The starting design is a 64-residue helical minibinder with no reliably modelled position on its target, inorganic pyrophosphatase from Caulobacter vibrioides. The structures and binding outcomes here are predictions, with no experimental measurements behind them.

Target: MDLSKIAVGVNPPYDLNAIIEIPQGGEPVKYEIDKESGALMVDRFLHTAMFYPANYGFIPHTLADDGDPADIMVVGPTPVVPGAIIRCRPIGTLMMVDEAGSDEKILAVPVDKLHPFYTGVTSWRDLPTILTEQIAHFFQHYKDLEKGKSTKISGWADPDETAEIIRTAIKRYNESY

Starting binder: GVEEVLAELRRLIRQPRTTSTEAFDASRYAKDYIRDNPVTKAEFDELVALRQQLYAKVERQRRQ

Backbone model:
């Protein structure tokens, strides 16, 4: 995979690409795509037995505060294989903090062209409450058995705030490269 | 300084109503402050707690 050739999307921050690293419902293996080689790497085996509640990856050509691309979760009717690029609509952001500062997880749904199941979902508030609770619960606890790691969930940002988070990450990337 | 950031979060928590935009803006300012400046563990823990309270307040207001 040549990451340099994968655009942010057709209409960022509203209609954009997510590169999936970890499938929804996936085994507790933290896969990461190496940004230089494009290879799918095992970063580590999670110490918990929890499964990822959504397809998890990153938005290409973005730069978060921590120097990595912006993290994104894409819910879907089925798991998405690692390395797949899925066109999606951001609908909210899980606002988290750790010892280094804020850690933000963007939540998105597939665009209607891919499947009509999420038609009419414009906000994280439009998803079943148990699903958004599962996502928050996973990220609050998935590192509990790992020494020196902690996460606190602050809450969910709405779509307008999510758009601003994405714009900032795109701008930061463009100013750095 | 950090005292100003804490005071603004507390002000938004205490005022009668707080908008989602106000909560987001204050939370982002606090994030930027932590990124750019050293804070003590006590200050960091308080910032985290106040951000959580602020988002919880906004959510309660939406249900009223």
């Amino acid at each position: 995979m040549d990451l340099s050739k994968i655009a942010v999307g057709v209409n960022p921050p509203y209609d954009l690409n997510a590169i999936i690293e970890i499938p929804q419902g996936g085994e507790p293996v933290k896969y990461e795509i190496d940004k230089e080689s494009g290879a799918l790497m095992v970063d580590r085996f999670l110490h918990t037995a929890m499964f990822y509640p959504a397809n998890y990856g990153f938005i290409p050509h973005t730069l978060a505060d921590d120097g990595d691309p912006a993290d994104i979760m894409v819910v879907g009717p089925t798991p998405v294989v690692p390395g797949a690029i899925i066109r999606c609509r951001p609908i909210g952001t899980l606002m988290m903090v750790d010892e280094a500062g804020s850690d933000e997880k963007i939540l998105a749904v597939p665009v209607d062209k891919l499947h009509p199941f999420y038609t009419g979902v414009t906000s994280w508030r439009d998803l079943p409450t148990i699903l958004t609770e599962q996502i928050a619960h996973f990220f609050q606890h998935y590192k509990d058995l790992e020494k020196g790691k902690s996460t606190k969930i602050s809450g969910w940002a709405d779509p307008d705030e999510t758009a601003e988070i994405i714009r900032t990450a795109i701008k930061r990337y463009n100013e750095s490269y | 300084g950090v005292e100003e950031v804490l005071a603004e979060l507390r002000r938004l928590i205490r005022q009668p109503r707080t908008t989602s935009t106000e909560a987001f803006d204050a939370s982002r300012y606090a994030k930027d402050y932590i990124r750019d400046n050293p804070v003590t563990k006590a200050e960091f823990d308080e910032l985290v707690a106040l951000r959580q309270q602020l988002y919880a307040k906004v959510e309660r207001q939406r249900r009223q």

## Variant 1

Should K41E+R51M be considered a downgrade from the starting design?

Prediction: No, a large upgrade, and it becomes the running best. The binder now settles into place, with M51 in helix 3 against target V97 and S154, while E41 makes no lasting contact. Methionine plausibly suits the nonpolar valine better than charged arginine does, though neither replacement is tested alone.

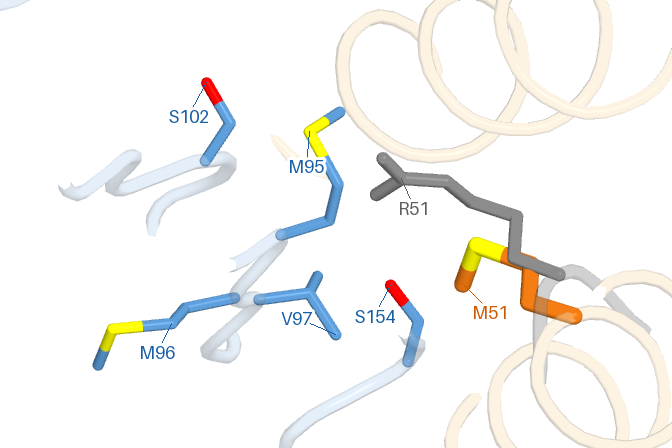
R51M near target V97 and S154, with the old side chain gray, the new one orange and target residues blue. Each close-up shows one of several predicted models, with close polar atoms joined by dashes; a bond that most other predictions lack is treated as absent in the text.

## Variant 2

How does K31Y+Y55D compare with the running best?

Prediction: It probably falls far short, with no dependable placement. Binder K31 in helix 2 had formed a salt bridge with target E104, and binder Y55 had covered target S154, G155 and W156. A small, charged aspartate is probably a poor substitute for that ring.

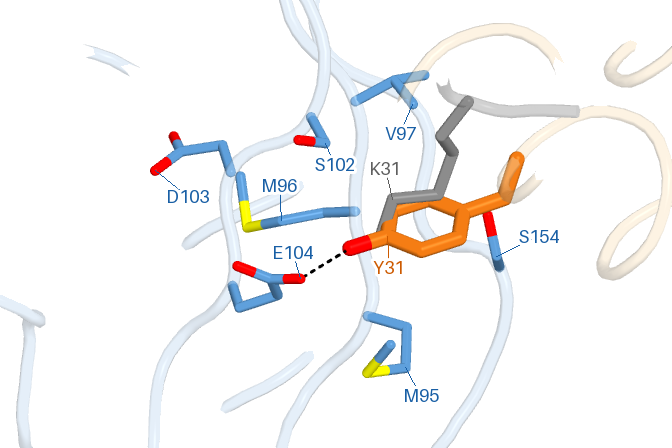
K31Y near target M96, V97, S102 and E104.

## Variant 3

Is binding preserved in S20R+R35I?

Prediction: No, it is greatly reduced, and the pose becomes uncertain. Binder S20 had hydrogen-bonded to target D158 and E161, where arginine may be too long. Isoleucine cannot reproduce the salt bridge from binder R35 to target D65.

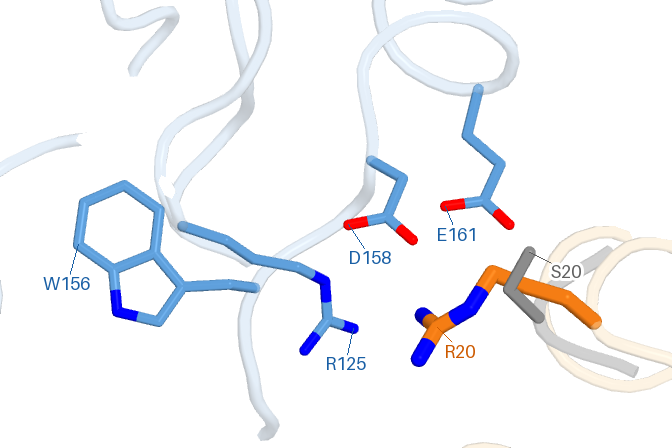
S20R near target D158 and E161.

## Variant 4

Briefly, what does R35S+M51Y+Q52K do to binding?

Prediction: Impairs it severely, leaving no clear pose. The replacements remove the arginine paired with target D65, the methionine against V97 and the glutamine bonded to the I153 backbone. Any of these losses could matter.

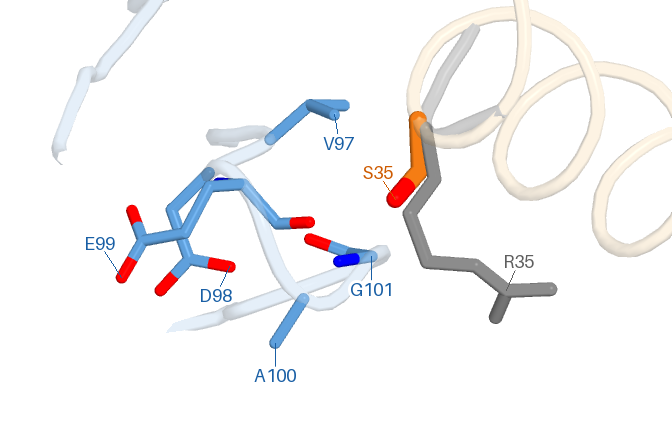
R35S near target E99, A100 and G101, with the old binder overlaid on the new pose.

## Variant 5

What is the effect of K31A+D32R+Y55F on binding?

Prediction: Positive. This becomes the running best. Binder A31 gives up lysine's bonds to target M96 and E104 but still touches S102. Binder R32 only grazes target D65, yet replaces a negative charge beside it. Binder F55 keeps tyrosine's contacts and adds target M95. Less repulsion and more nonpolar packing may together outweigh the lost bonds.

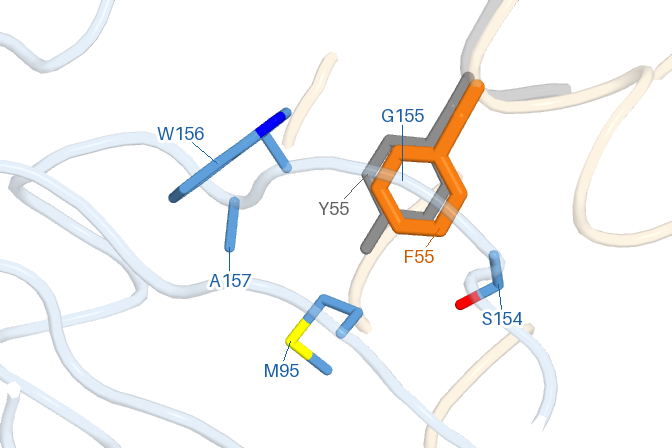
Y55F near target M95, S154, G155 and W156.

## Variant 6

Is T18S+E46Q a step down from the running best?

Prediction: No, essentially a lateral move, and it is not kept. Neither the binder's loop position 18 nor position 46 in helix 3 engages the target steadily, before or after. Binder F44 gains contact with target E99, without apparent benefit.

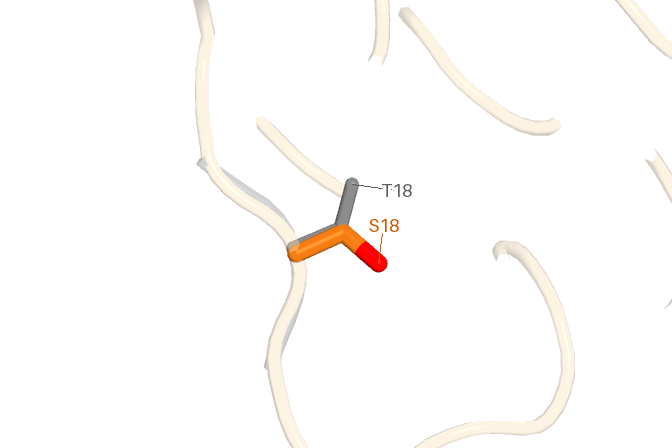
T18S, with no target residue close enough to draw.

## Variant 7

How does F24W+A31W+N37H fare against the running best?

Prediction: It probably does much worse, losing its defined pose. Binder F24 had nestled among target M95, A157, E161 and I165, and binder A31 against S102. Tryptophan may crowd either site. Binder N37, in a loop, had no lasting contact to lose.

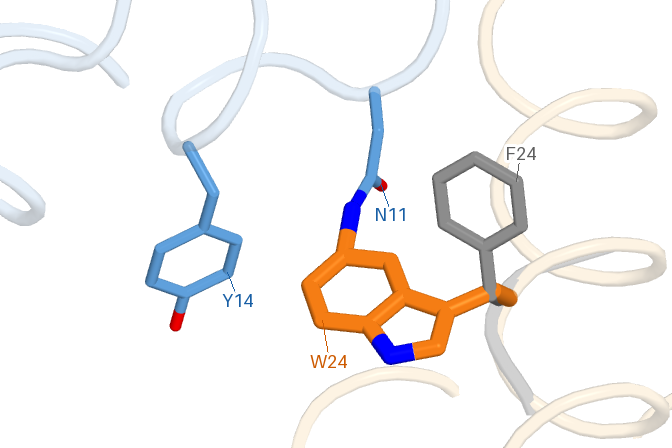
F24W near target N11 and Y14, with the old binder overlaid on the new pose.

## Variant 8

Does L6R+T19S preserve binding?

Prediction: Yes, essentially, and the running best stands. These binder positions, in helix 1 and a loop, make no persistent target contact with either the old or the new side chains.

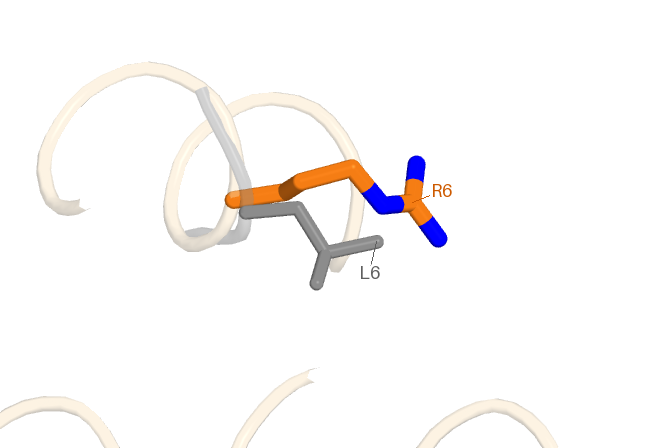
L6R, with no target residue near enough to show.

## Variant 9

In short, how does F24K+F44I affect binding?

Prediction: Impairs it greatly, and the binder finds no reliable seat. Binder F24 had rested on target M95 and I165, and binder F44 in helix 3 on target V97, D98 and K152. Lysine brings charge to a partly nonpolar patch, while isoleucine may cover less surface than the ring.

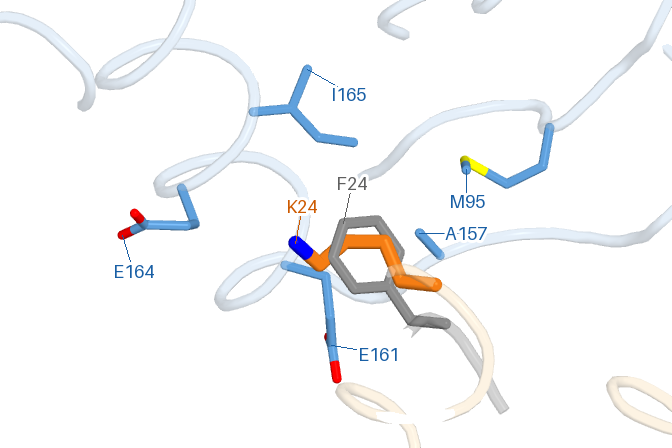
F24K near target M95, E161 and I165.

## Variant 10

What verdict describes the effect of Y29R+A31M+F55Y on binding?

Prediction: Neutral. Nothing is carried forward. Binder M31 adds contact with target M95 and V97, binder Y55 loses target W156, and position 29 stays unengaged. Elsewhere, binder R28 pairs with target D65 while F44 leaves target V97, so gains and losses may cancel.

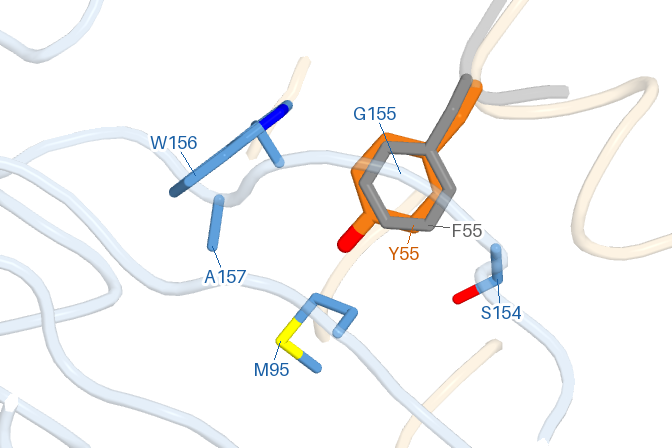
F55Y near target M95, S154, G155 and W156.

## Variant 11

Should F24H+F55V count as a downgrade?

Prediction: Yes, a large one, with no trustworthy pose. Both binder phenylalanines had leaned on target M95, from different helices. More polar histidine and shorter valine probably cannot maintain that nonpolar cluster.

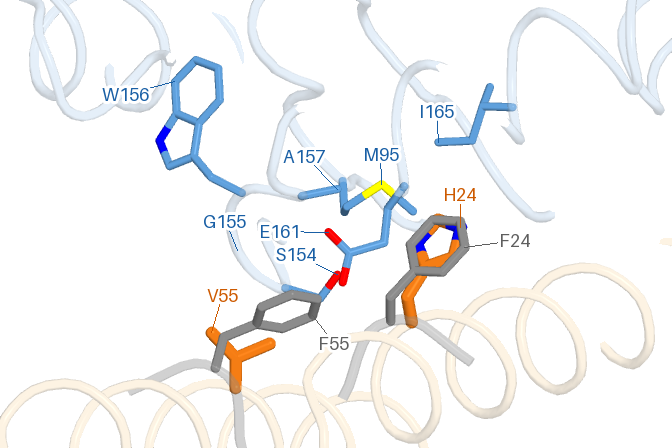
F24H+F55V near target M95, W156 and I165.

## Variant 12

How does L6R+T19S+D25R measure up to the running best?

Prediction: It probably does slightly better, and becomes the running best. Where binder D25 had no stable partner, R25 forms a salt bridge with target E164, which binder F24 now touches too. L6R+T19S still makes no lasting contact and was neutral alone, so the small gain likely comes from D25R.

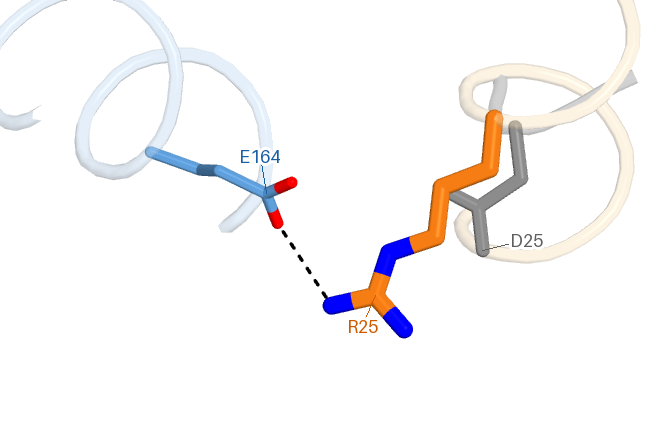
D25R near target E164.

## Variant 13

Is binding maintained in R32Y+Q52F+F55T?

Prediction: No, it is sharply reduced. Binder Y32 gains packing against target D65 and S102, but F52 cannot make glutamine's hydrogen bond to the target I153 backbone. Binder T55 bonds to the backbone of target S154 while abandoning M95, G155 and W156. The new contacts apparently do not repay those losses.

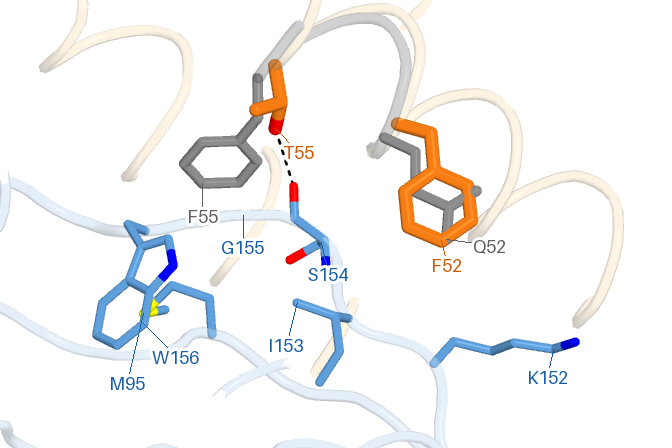
Q52F+F55T near target M95, I153, S154 and W156.

## Variant 14

Briefly, what does F44W+Q52L+E59G mean for binding?

Prediction: Impairs it heavily. Binder W44 bonds to the backbone of target D98 but leaves E99 and K152, and binder L52 loses the bond to target I153. Glycine at 59 removes packing against target W124 and a salt bridge with R125, and may also loosen helix 3.

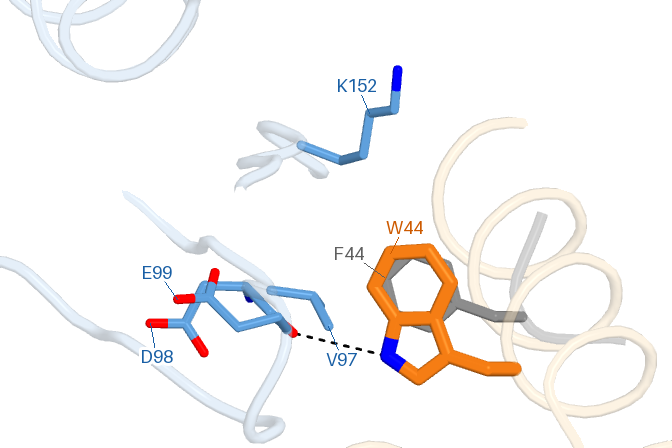
F44W near target V97, D98, E99 and K152.

## Variant 15

What effect does T18S+A31M+R32E have on binding?

Prediction: Negative. Binder M31 again reaches target M95 and V97, while S18 and E32 have no steady partners. Binder S20 and the T21 backbone lose hydrogen bonds to target E161. Returning an acid to the vicinity of target D65 may hurt, though the contacts show no direct repulsion.

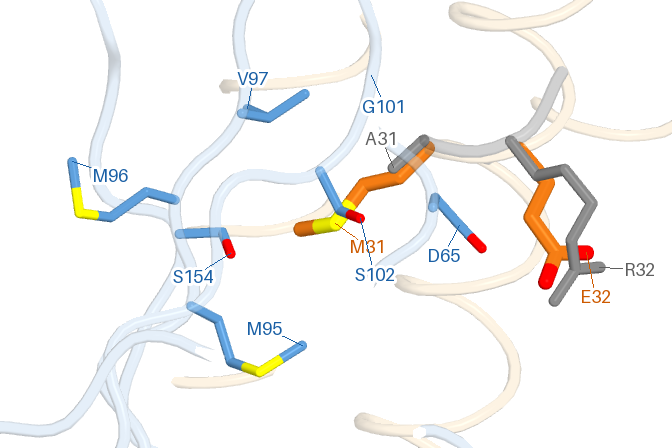
A31M+R32E near target D65, M95, V97 and S102.

## Variant 16

Is T21H+F44W+F55Y a downgrade from the running best?

Prediction: No, roughly a lateral move, and it is not adopted. Binder H21 keeps a hydrogen bond to target E161, although the backbone one goes. Binder W44 trades contact with target E99 for a bond to the D98 backbone, and Y55 loses target M95. This surface seems to tolerate these aromatic exchanges.

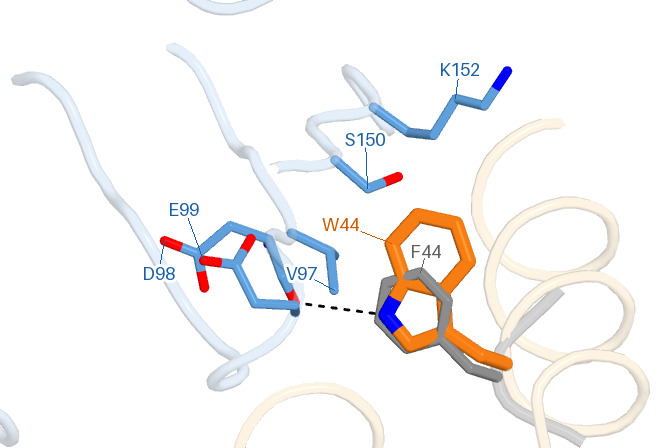
F44W near target V97, D98 and K152.

## Variant 17

How does F24R+F55Q+E59R perform beside the running best?

Prediction: It probably trails far behind, with no settled pose. Polar side chains replace the rings against target M95. Binder E59 had paired with target R125, so reversing its charge may turn attraction into repulsion.

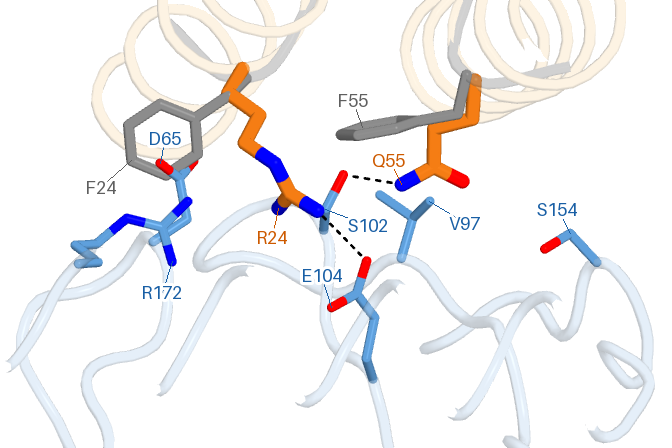
F24R+F55Q near target D65, V97, E104 and S154, with the old binder overlaid on the new pose.

## Variant 18

Does binding hold up in T21R+R25Y+I34Q?

Prediction: No, it drops steeply, and the placement becomes unreliable. Along helix 2, binder T21 had hydrogen-bonded to target E161, R25 had paired with target E164, and I34 had lain against target E99. Arginine may fit poorly in threonine's place, tyrosine lacks the positive charge, and glutamine is more polar than isoleucine.

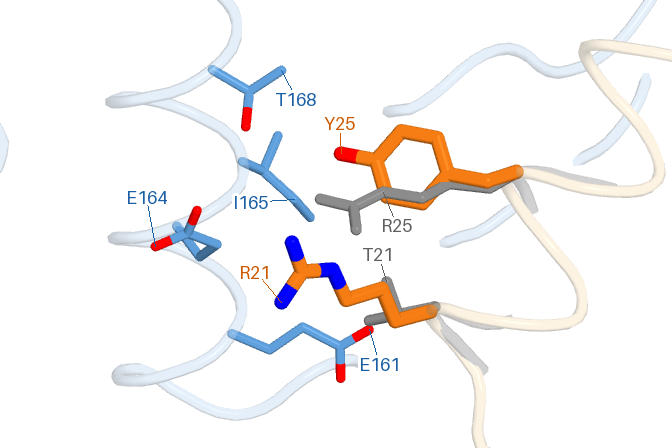
T21R+R25Y near target E161, E164 and I165, with the old binder overlaid on the new pose.

## What this target wants

The overall best is variant 12, predicted to be far better than the start. It combines K41E+R51M, K31A+D32R+Y55F and L6R+T19S+D25R.

Final binder: GVEEVRAELRRLIRQPRTSSTEAFRASRYAARYIRDNPVTEAEFDELVALMQQLFAKVERQRRQ

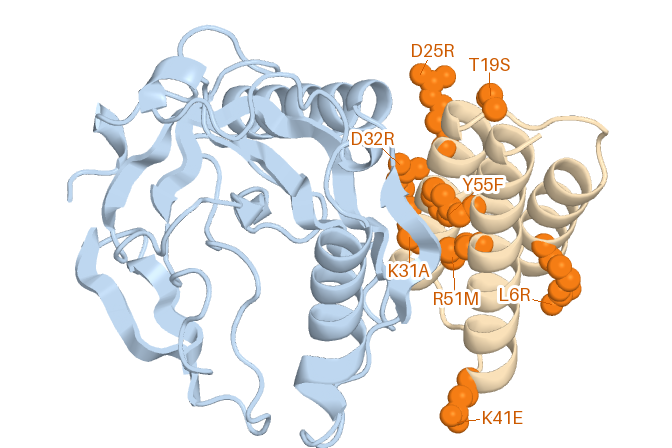
The final complex, with the target pale blue, the binder pale orange and side chains that differ from the start as orange spheres.

The predictions favor a nonpolar center built from binder helices 2 and 3: F24 against target M95 and I165, F44 and M51 against V97, and F55 across M95 and S154 to W156. Tryptophan at 44 and tyrosine at 55 can be tolerated, whereas every variant replacing F24 fares far worse.

Around this center, they favor hydrogen bonds from binder S20 and T21 to target E161, and from Q52 to the target I153 backbone. They also favor complementary charges, with binder R25, R28, R35 and E59 facing target E164, E104, D65 and R125, respectively.

Because the replacements come in groups, individual blame remains uncertain. Still, the predictions favor a binder that keeps those polar partners and avoids bulky rings at 31, an acid at 32 and nonaromatic side chains at 55.